The site on this target, a BolA family transcriptional regulator from Hahellaceae, posed a mixed chemical problem. It combined an exposed strand edge, whose backbone could accept and donate hydrogen bonds, with small hydrophobic patches set among acidic and amide side chains. An antibody Fv had to cover the nonpolar surface while satisfying the polar groups that it shielded from water.

Target sequence: MNLNQLKARQDELQHINIITNEGDIYLVEAAFADHTELLVNDNGSPRTYAGVYHVKESLESLRIPAYKLVFDSPYEEI

Starting Fv: VH: QVQLVQSGSEVKKPGASVTVSCKASGYTFTGYAIHWVRQAPGQGLEWIGWINIDDGNTNYGQKFEDRVSMTRETSISTAYMELRSLRSDDTAVYYCLTIPFTSALGLPYWGQGTLVTVSS VL: DIQMTQSPSTLSASVGDRVTITCRASQTVYFFLAWYQQKPGKAPNILIYKARNVRNGVPARFSGGGSGTEFTLTISGLQPDDFATYYCQQIFDLPFTFGQGTKVEIK

Predicted structure:
Amino acid sequence: MNLNQLKARQDELQHINIITNEGDIYLVEAAFADHTELLVNDNGSPRTYAGVYHVKESLESLRIPAYKLVFDSPYEEI
Amino acid sequence: QVQLVQSGSEVKKPGASVTVSCKASGYTFTGYAIHWVRQAPGQGLEWIGWINIDDGNTNYGQKFEDRVSMTRETSISTAYMELRSLRSDDTAVYYCLTIPFTSALGLPYWGQGTLVTVSS
Amino acid sequence: DIQMTQSPSTLSASVGDRVTITCRASQTVYFFLAWYQQKPGKAPNILIYKARNVRNGVPARFSGGGSGTEFTLTISGLQPDDFATYYCQQIFDLPFTFGQGTKVEIK
């Protein structure tokens, strides 16, 4: 889903997952009751951020219930 | 389940045009782009272009910009690719594909392919 | 455009062999890489997405590795059904380009 679609569905949102691998690039997943959807650019490519601050700044106008930081790395389990 | 069903094979003469259709089901059609790819006999995969189904915006590979048009009809969940001024080296199988960025993080789904043969 | 380069272009192998196919990107695509198997007359069939995730229903002998600019597809214990052409595709930036393909043939 792109940012405009997320804005339109923000009342269905349970939380936002902020996904990173070793902190070099950040992705955003919108979590709903039965599925998740990656936040994409208007052209359908993955939307990326340099950090957690940039994610929160991008979404500051929305009513986000919670953010969850998810590490997609073999080291995040420790 | 995501499904893309394409129109049947076509035989065309040089200089003609062809339109290939791609009917989608099993997902929110307006939520994701449709990409078009072709494969000439014995060759690799070549990306042709992309259409954003939501707003109809397109992006074409430089090789195709002057000869291709991509459209969609959202009421019947169908995307279209027209290739004009056909030549013999346009003989290929043409595929549509979609990449729903869901919890699978970009699992691509392909149509069955449409053979277009261009011969005199 | 991000160029994707596969090696080798052709690989001869026997049933039971371990084979590794390499895909290199001209710039980082992070983990936005897919691997496909294609048999003659059929559409490409997705094996691996997100560089390392094996799609449900794909045999366990298939595995993916790497990130950034270098990726591998490994087949551990090659089977008769695995003689096919394999493609990588980056899905990070448009156009979503493909590698030129690797044909795995019977030795």

Residues were numbered sequentially along each chain, not by an antibody scheme. All structures, and every verdict on whether binding rose, fell or held, came from computation rather than measurement.

In the starting model, heavy Phe101 and Ser103 of CDR-H3 paired backbone to backbone with the target's Leu38 and Thr36. Heavy Trp50 and Asn52 met the target loop carrying Asp42 and Asn43, while light Tyr30, Phe31 and Phe32 covered target Ile25, Leu27 and Pro46. Each mutant was built on and compared with the best design so far, called the template.

## Mutant 1: heavy A104H, light F31K

Heavy Ala104 in CDR-H3 had no steady contact, and light Phe31 in CDR-L1 rested on target Leu27. With histidine and lysine in their places, predicted affinity was about the same, and the template was kept. His104 packed against target Glu77, and Lys31 formed a salt bridge with target Asp72. These exposed polar contacts may only have repaid the loss of the hydrophobic one.

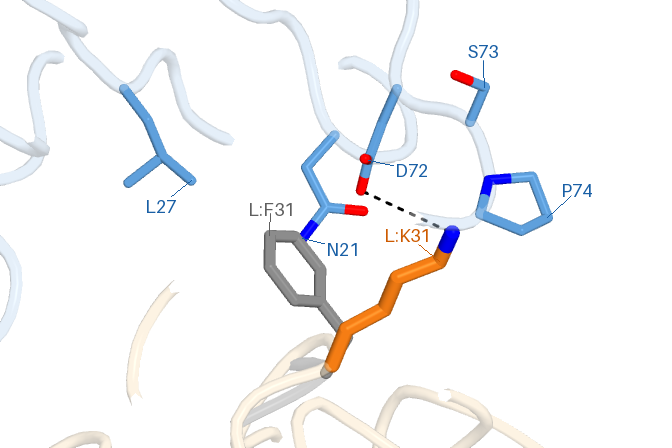
Light F31K with target Asn21, Leu27, Asp72, Ser73 and Pro74, showing the old side chain in gray, the new one in orange and the target's residues in blue. Dashes in these pictures mark polar contacts in a single prediction; only those that persist from model to model count as bonds in the text.

## Mutant 2: heavy T102D, light F92R

Heavy Thr102 grazed target Thr36 and Glu37, while light Phe92 in CDR-L3 lay loosely by target Ile25, Ser45, Pro46 and Thr48. The mutant was a poorer predicted binder. It could not be placed reliably on the target, so its contacts were unknown. An aspartate near Glu37 or an arginine on a largely nonpolar patch could each have been unfavorable.

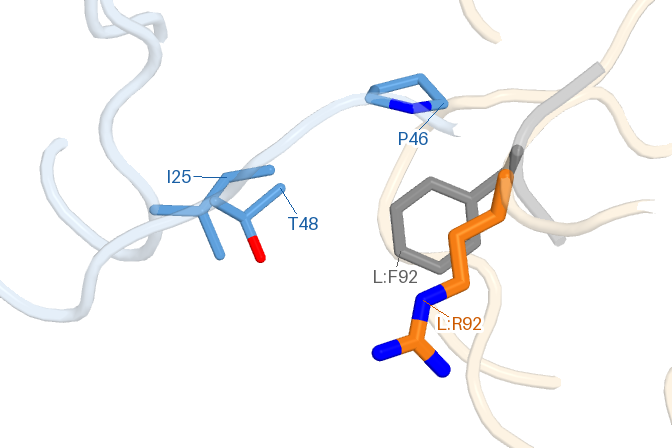
Light F92R with target Ile25, Pro46 and Thr48.

## Mutant 3: heavy S103N, light L94V

Heavy Ser103 made a main-chain hydrogen bond with target Thr36, and light Leu94 leaned on target Asn43. Predicted affinity was higher, and this mutant became the template. Asn103 kept the backbone pairing, added further hydrogen bonds with Thr36 and packed against the target's His35. Val94 still touched Asn43. An amide can both donate and accept, which plausibly suited the strand edge, although neither mutation was tested alone.

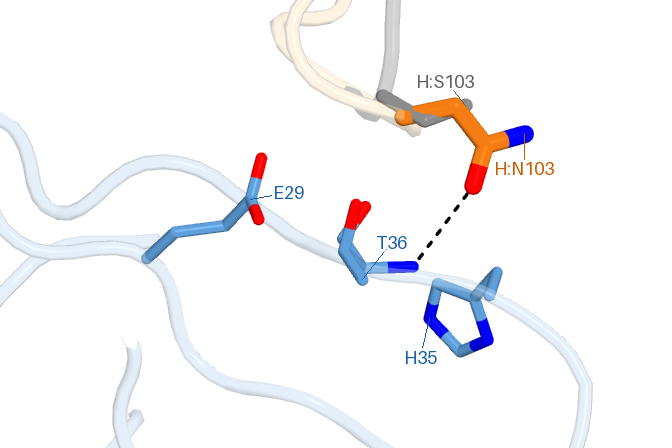
Heavy S103N with target Glu29, His35 and Thr36.

## Mutant 4: heavy Y32F

Heavy Tyr32 in CDR-H1 had hydrogen-bonded to target Glu37 at the start, but in this template it only brushed Glu37 and Met1. Removing its hydroxyl left predicted affinity essentially unchanged, so tyrosine stayed. Phe32 remained in faint contact with Glu37, suggesting that the hydroxyl had been contributing little in this pose.

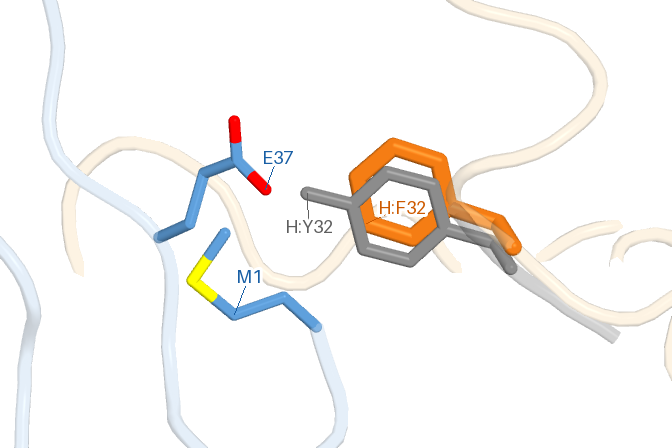
Heavy Y32F with target Met1 and Glu37.

## Mutant 5: light F31K

Light Phe31, which now lay against target Asn21, was changed to lysine on its own. The result was a better predicted binder and the new template. Lys31 packed on target Glu22. Elsewhere, heavy Thr102 gained contact with target His35, and heavy Asp55 came close to the like-charged target Asp42. A flexible cation probably suited this acidic edge better than a phenyl ring. The benefit had not appeared in mutant 1, where both the template and the accompanying mutation differed.

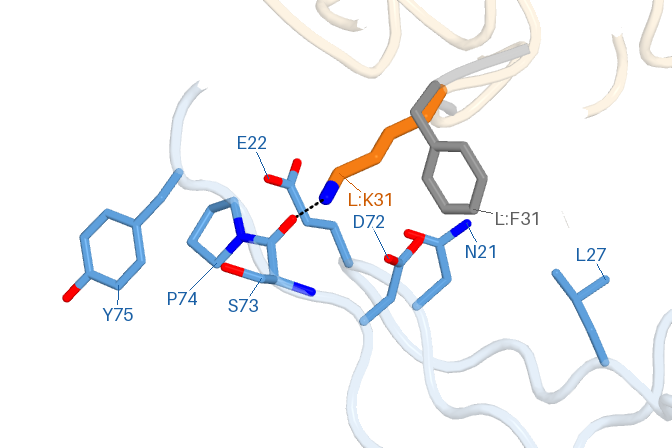
Light F31K with target Asn21, Glu22, Leu27, Asp72, Ser73, Pro74 and Tyr75.

## Mutant 6: heavy G31D, heavy T102G

Heavy Gly31 sat lightly against target Met1, Asn2, Gln5 and Val40, and heavy Thr102 packed on target His35. Together the mutations lowered predicted affinity and were dropped. Asp31 only skimmed Gln5, Gly102 lost the His35 contact, and heavy Asn103 gave up a backbone hydrogen bond to target Thr36. Glycine may have loosened CDR-H3, but the added negative charge could also have contributed.

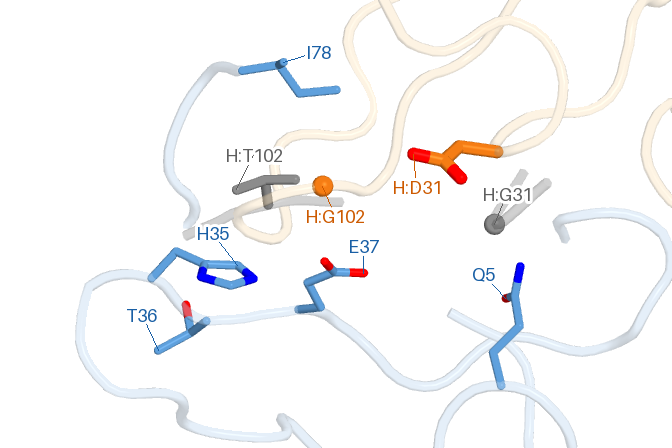
Heavy T102G and G31D with target Gln5, His35, Thr36, Glu37 and Ile78.

## Mutant 7: light I91G, light F92Y

In CDR-L3, light Ile91 made marginal contact with target Pro46, and light Phe92 lay on target Thr48. Predicted affinity was far lower. Yet Gly91 and Tyr92 kept much the same contacts, and the only listed loss was remote, between heavy Thr102 and target His35. The contacts did not explain so large a drop. Removing the isoleucine side chain might have deprived the loop of internal support.

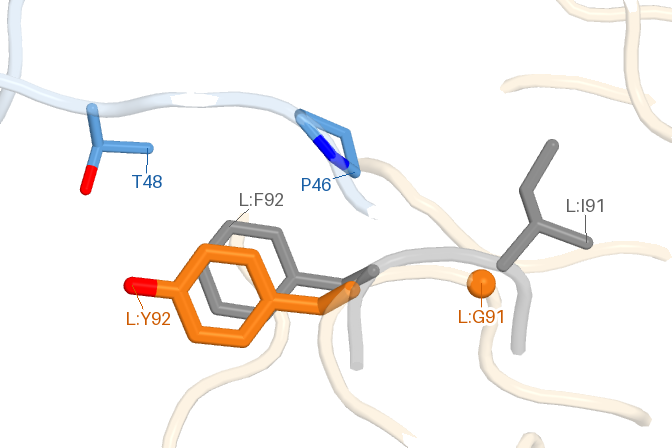
Light F92Y and I91G with target Pro46 and Thr48.

## Mutant 8: heavy A104H

Heavy Ala104, just within reach of target Glu29 and Thr36, was replaced by histidine alone. This was neither a better nor a poorer predicted binder, and the template stood. His104 found no consistent partner, so the larger side chain seemed to be tolerated without being used.

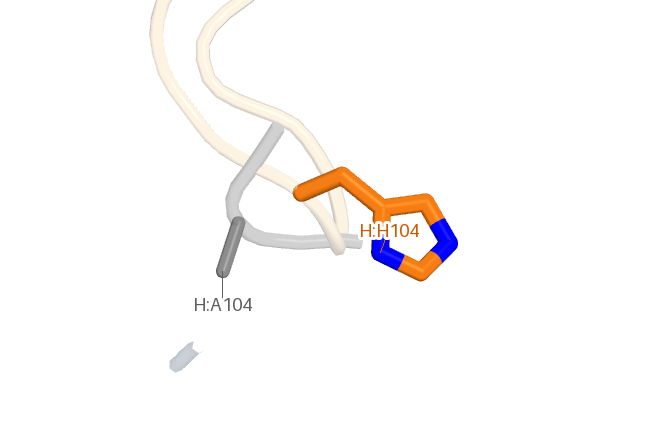
Heavy A104H, with the old binder laid onto the new pose and no target residue near enough to draw.

## Mutant 9: light Y30F, light Y49F

Light Tyr30 packed on target Ile25, and light Tyr49, a framework residue, grazed target Glu77. Losing both hydroxyls gave a much poorer predicted binder. Phe30 still covered Ile25, while Phe49 had no stable contact. Heavy Thr28 and Tyr32 gained hydrogen bonds to target Glu37 and Leu38, respectively, but heavy Asn103 left target His35. One or both hydroxyls may have helped set the pose, though these shifts did not account for the size of the loss.

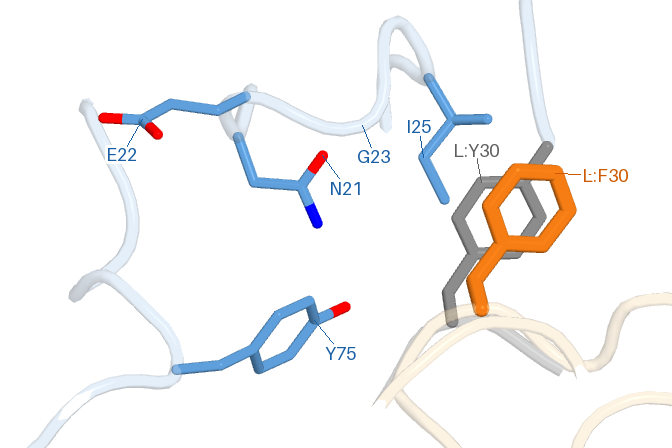
Light Y30F with target Asn21, Glu22, Gly23, Ile25 and Tyr75.

## Mutant 10: heavy A33Q, light I91L

Heavy Ala33 bordered target Asn43 and Gly44, and light Ile91 bordered target Pro46. Predicted affinity held roughly level, and neither mutation was adopted. Both new side chains made only slight contact, but the pose shifted. Heavy Asp54 gained a hydrogen bond to target Gln5 and light Phe32 reached target Leu38, while heavy Thr30 and Asn52 lost their bonds to target Gln5 and Asp42. Gains and losses apparently cancelled.

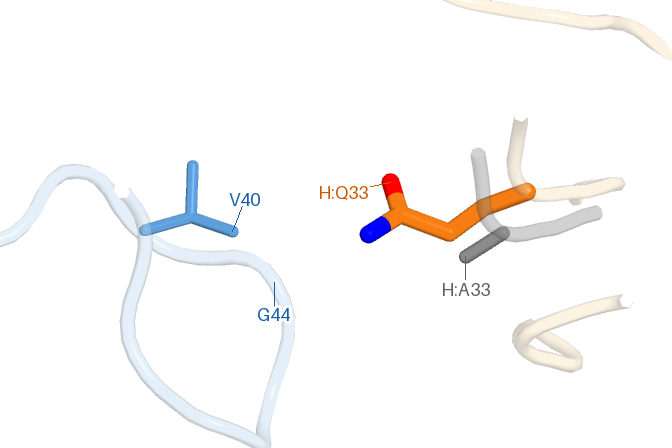
Heavy A33Q with target Val40 and Gly44, the old binder laid onto the new pose.

## Mutant 11: light F92L

Light Phe92, resting on target Thr48, was exchanged for leucine. Predicted affinity was lower, so phenylalanine was retained. Leu92 lost Thr48 and merely skirted target Ser45 and Pro46, and heavy Thr102 came away from target His35. As a single mutation, this suggested that hydrophobicity was not enough here and that the ring's reach or flat shape mattered.

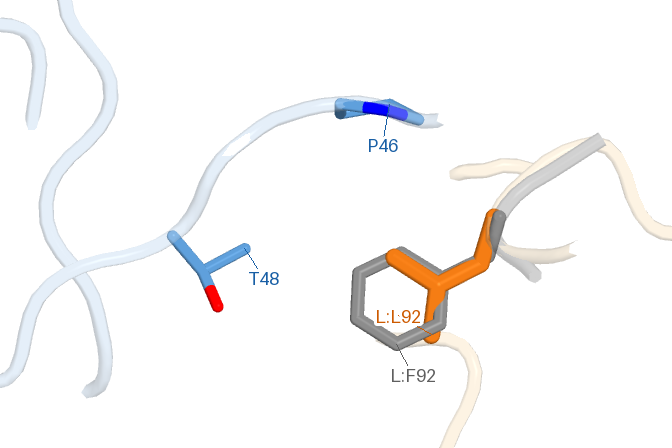
Light F92L with target Pro46 and Thr48.

## Mutant 12: heavy N52Q

Heavy Asn52 in CDR-H2 packed on target Asp42 and hydrogen-bonded to its backbone. Lengthening it to glutamine made no clear difference to predicted affinity, and the template was unchanged. Gln52 preserved both interactions and also touched target Asn43, while heavy Asp54 gained a bond to target Asn2. Either amide seemed able to serve.

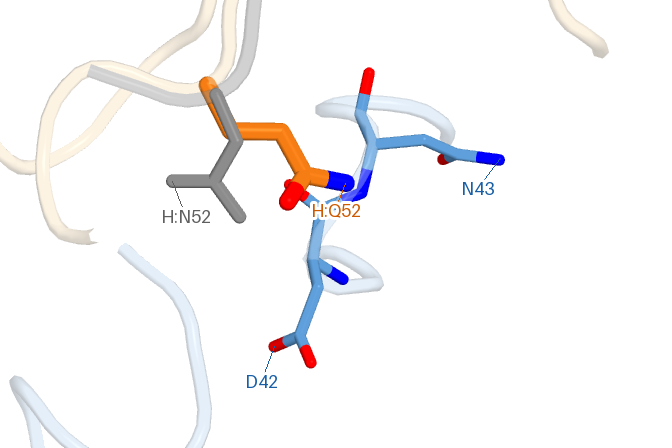
Heavy N52Q with target Asp42 and Asn43.

## Mutant 13: heavy F101Y, heavy A104H

Heavy Phe101 paired with the backbone of target Leu38 and packed on Leu38, Val40 and Pro46. Heavy Ala104 lay loosely by target Glu29 and Thr36. This pair of mutations made a better predicted binder and was carried forward.

Tyr101 kept the pairing and the Leu38 and Val40 contacts, though not Pro46, and His104 now hydrogen-bonded to Glu29. Heavy Gly31 paired with the backbone of target Asn2, and heavy Tyr32 engaged target Met1 and Glu37, while the backbone bonds of heavy Thr30 to target Gln5 and heavy Asn52 to target Asp42 disappeared. Since A104H alone had been neutral on this template, the gain probably needed Tyr101, either by itself or by helping His104 find a partner.

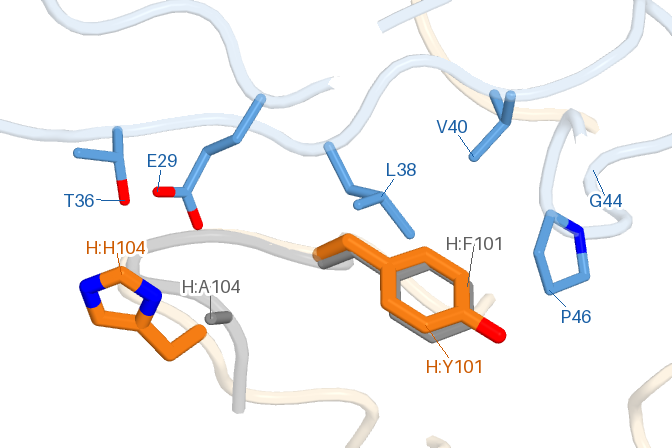
Heavy F101Y and A104H with target Glu29, Thr36, Leu38, Val40, Gly44 and Pro46.

## Mutant 14: heavy G31V, light F32T

Heavy Gly31 held the backbone of target Asn2, and light Phe32 spanned target Leu27 and Pro46. The mutant's predicted affinity was much lower. Val31 packed on target Met1 but lost the Asn2 bond, heavy Tyr32 let go of Met1, and heavy Thr30 lost a bond to target Gln5. Light Thr32 hardly reached Pro46. A branched residue may have crowded the target's N-terminus while the smaller threonine uncovered a hydrophobic patch, and the two effects could not be separated.

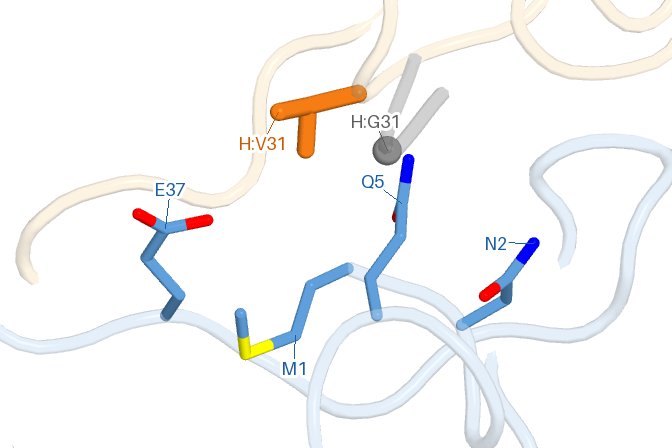
Heavy G31V with target Met1, Asn2, Gln5 and Glu37.

## Mutant 15: heavy G31S, heavy I53P

Heavy Gly31, still bonded to target Asn2, became serine, and heavy Ile53, which had no lasting target contact, became proline. Predicted affinity was higher, making this the template. Ser31 kept the Asn2 bond and added packing on target Met1. Pro53 made no steady contact, but its neighbor Asp54 settled onto target Gln5, and heavy Thr102 moved from target His35 to Glu37. Serine was perhaps small enough to add contact without crowding, and proline may have stiffened CDR-H2. Either could have supplied the gain.

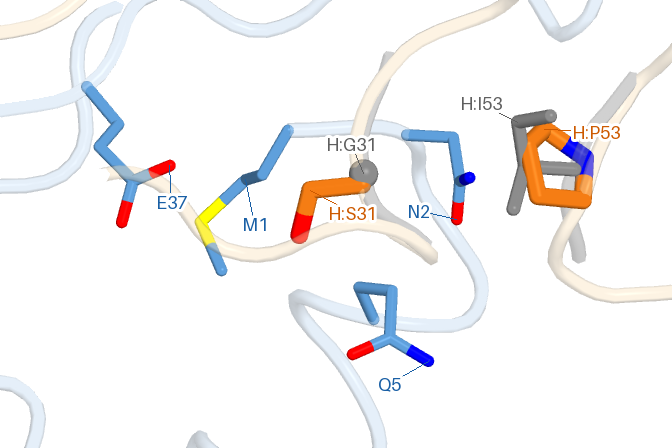
Heavy G31S and I53P with target Met1, Asn2, Gln5 and Glu37.

## Mutant 16: heavy D54E, light Y30S

Heavy Asp54 hydrogen-bonded to target Asn4 and Gln5. Light Tyr30 packed on target Asp24 and Ile25 and hydrogen-bonded to Asp24. The mutant was a far poorer predicted binder. Glu54 kept Gln5 but traded Asn4 for Asn2, as heavy Thr30 lost its bonds to Asn2 and Gln5 and heavy Ser31 left target Met1. Light Ser30 bonded to target Asn21 but covered neither former partner. The longer acid may have displaced its neighbors, and the missing ring probably cost packing.

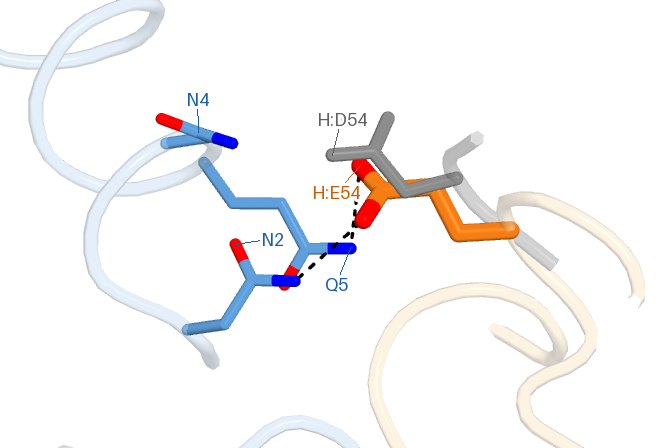
Heavy D54E with target Asn2, Asn4 and Gln5.

## Mutant 17: heavy N52Q, light F92G

Heavy Asn52 lay against target Asp42, and light Phe92 against target Thr48. Predicted affinity came out far lower. Gln52 bonded to the Asp42 backbone, whereas Gly92 lost Thr48. CDR-H3 gained some contacts, but heavy Thr30 and Ser31 lost several at the target's N-terminus. Because N52Q had been neutral on an earlier template and F92L unfavorable, removal of the ring was the likelier cause.

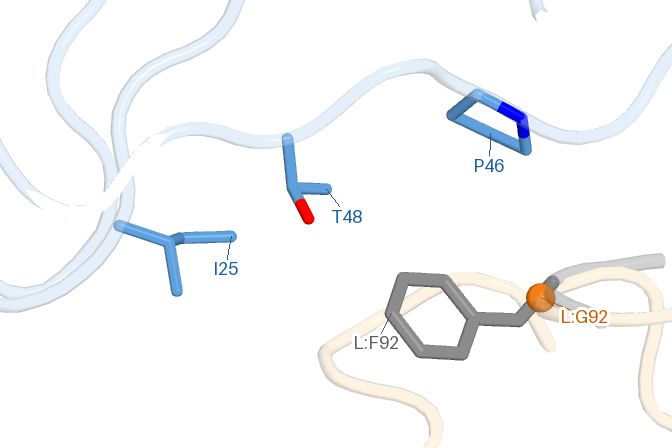
Light F92G with target Ile25, Pro46 and Thr48.

## The final design

Mutant 15 was the best overall, a far better predicted binder than the start, with a confidently modelled interface. It carried heavy G31S, I53P, F101Y, S103N and A104H, and light F31K and L94V.

Final Fv: VH: QVQLVQSGSEVKKPGASVTVSCKASGYTFTSYAIHWVRQAPGQGLEWIGWINPDDGNTNYGQKFEDRVSMTRETSISTAYMELRSLRSDDTAVYYCLTIPYTNHLGLPYWGQGTLVTVSS VL: DIQMTQSPSTLSASVGDRVTITCRASQTVYKFLAWYQQKPGKAPNILIYKARNVRNGVPARFSGGGSGTEFTLTISGLQPDDFATYYCQQIFDVPFTFGQGTKVEIK

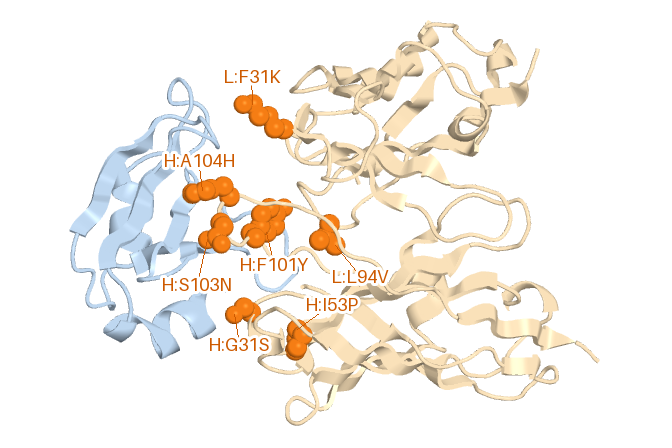
The final complex, with the target in pale blue, the binder in pale orange and the side chains that differ from the start as orange spheres.

## What the predictions favored

The predictions favored a CDR-H3 paired with the target strand at Thr36 and Leu38, with an aromatic at heavy 101 over Leu38 and Val40, an amide at heavy 103, and histidine at heavy 104 when it could reach target Glu29. At the target's N-terminus, the best model had a small residue at heavy 31 and polar partners at heavy Thr30, Tyr32 and Asp54. Heavy Trp50 and Asn52, with light Val94 and Phe96, covered the target's Asp42 to Ser45 loop. On the light chain, the favored residues were tyrosine at 30 over target Asp24 and Ile25, lysine at 31 near the acidic edge, and phenylalanines at 32 and 92 over target Leu27, Pro46 and Thr48.

The clearest thing to avoid was replacing light Phe92, since every mutant that did so had lower predicted affinity. Paired mutations also cautioned, less directly, against shrinking light 30, 32 or 91, removing the hydroxyls of light Tyr30 and Tyr49, placing valine or aspartate at heavy 31, lengthening heavy Asp54, or putting glycine or aspartate at heavy 102.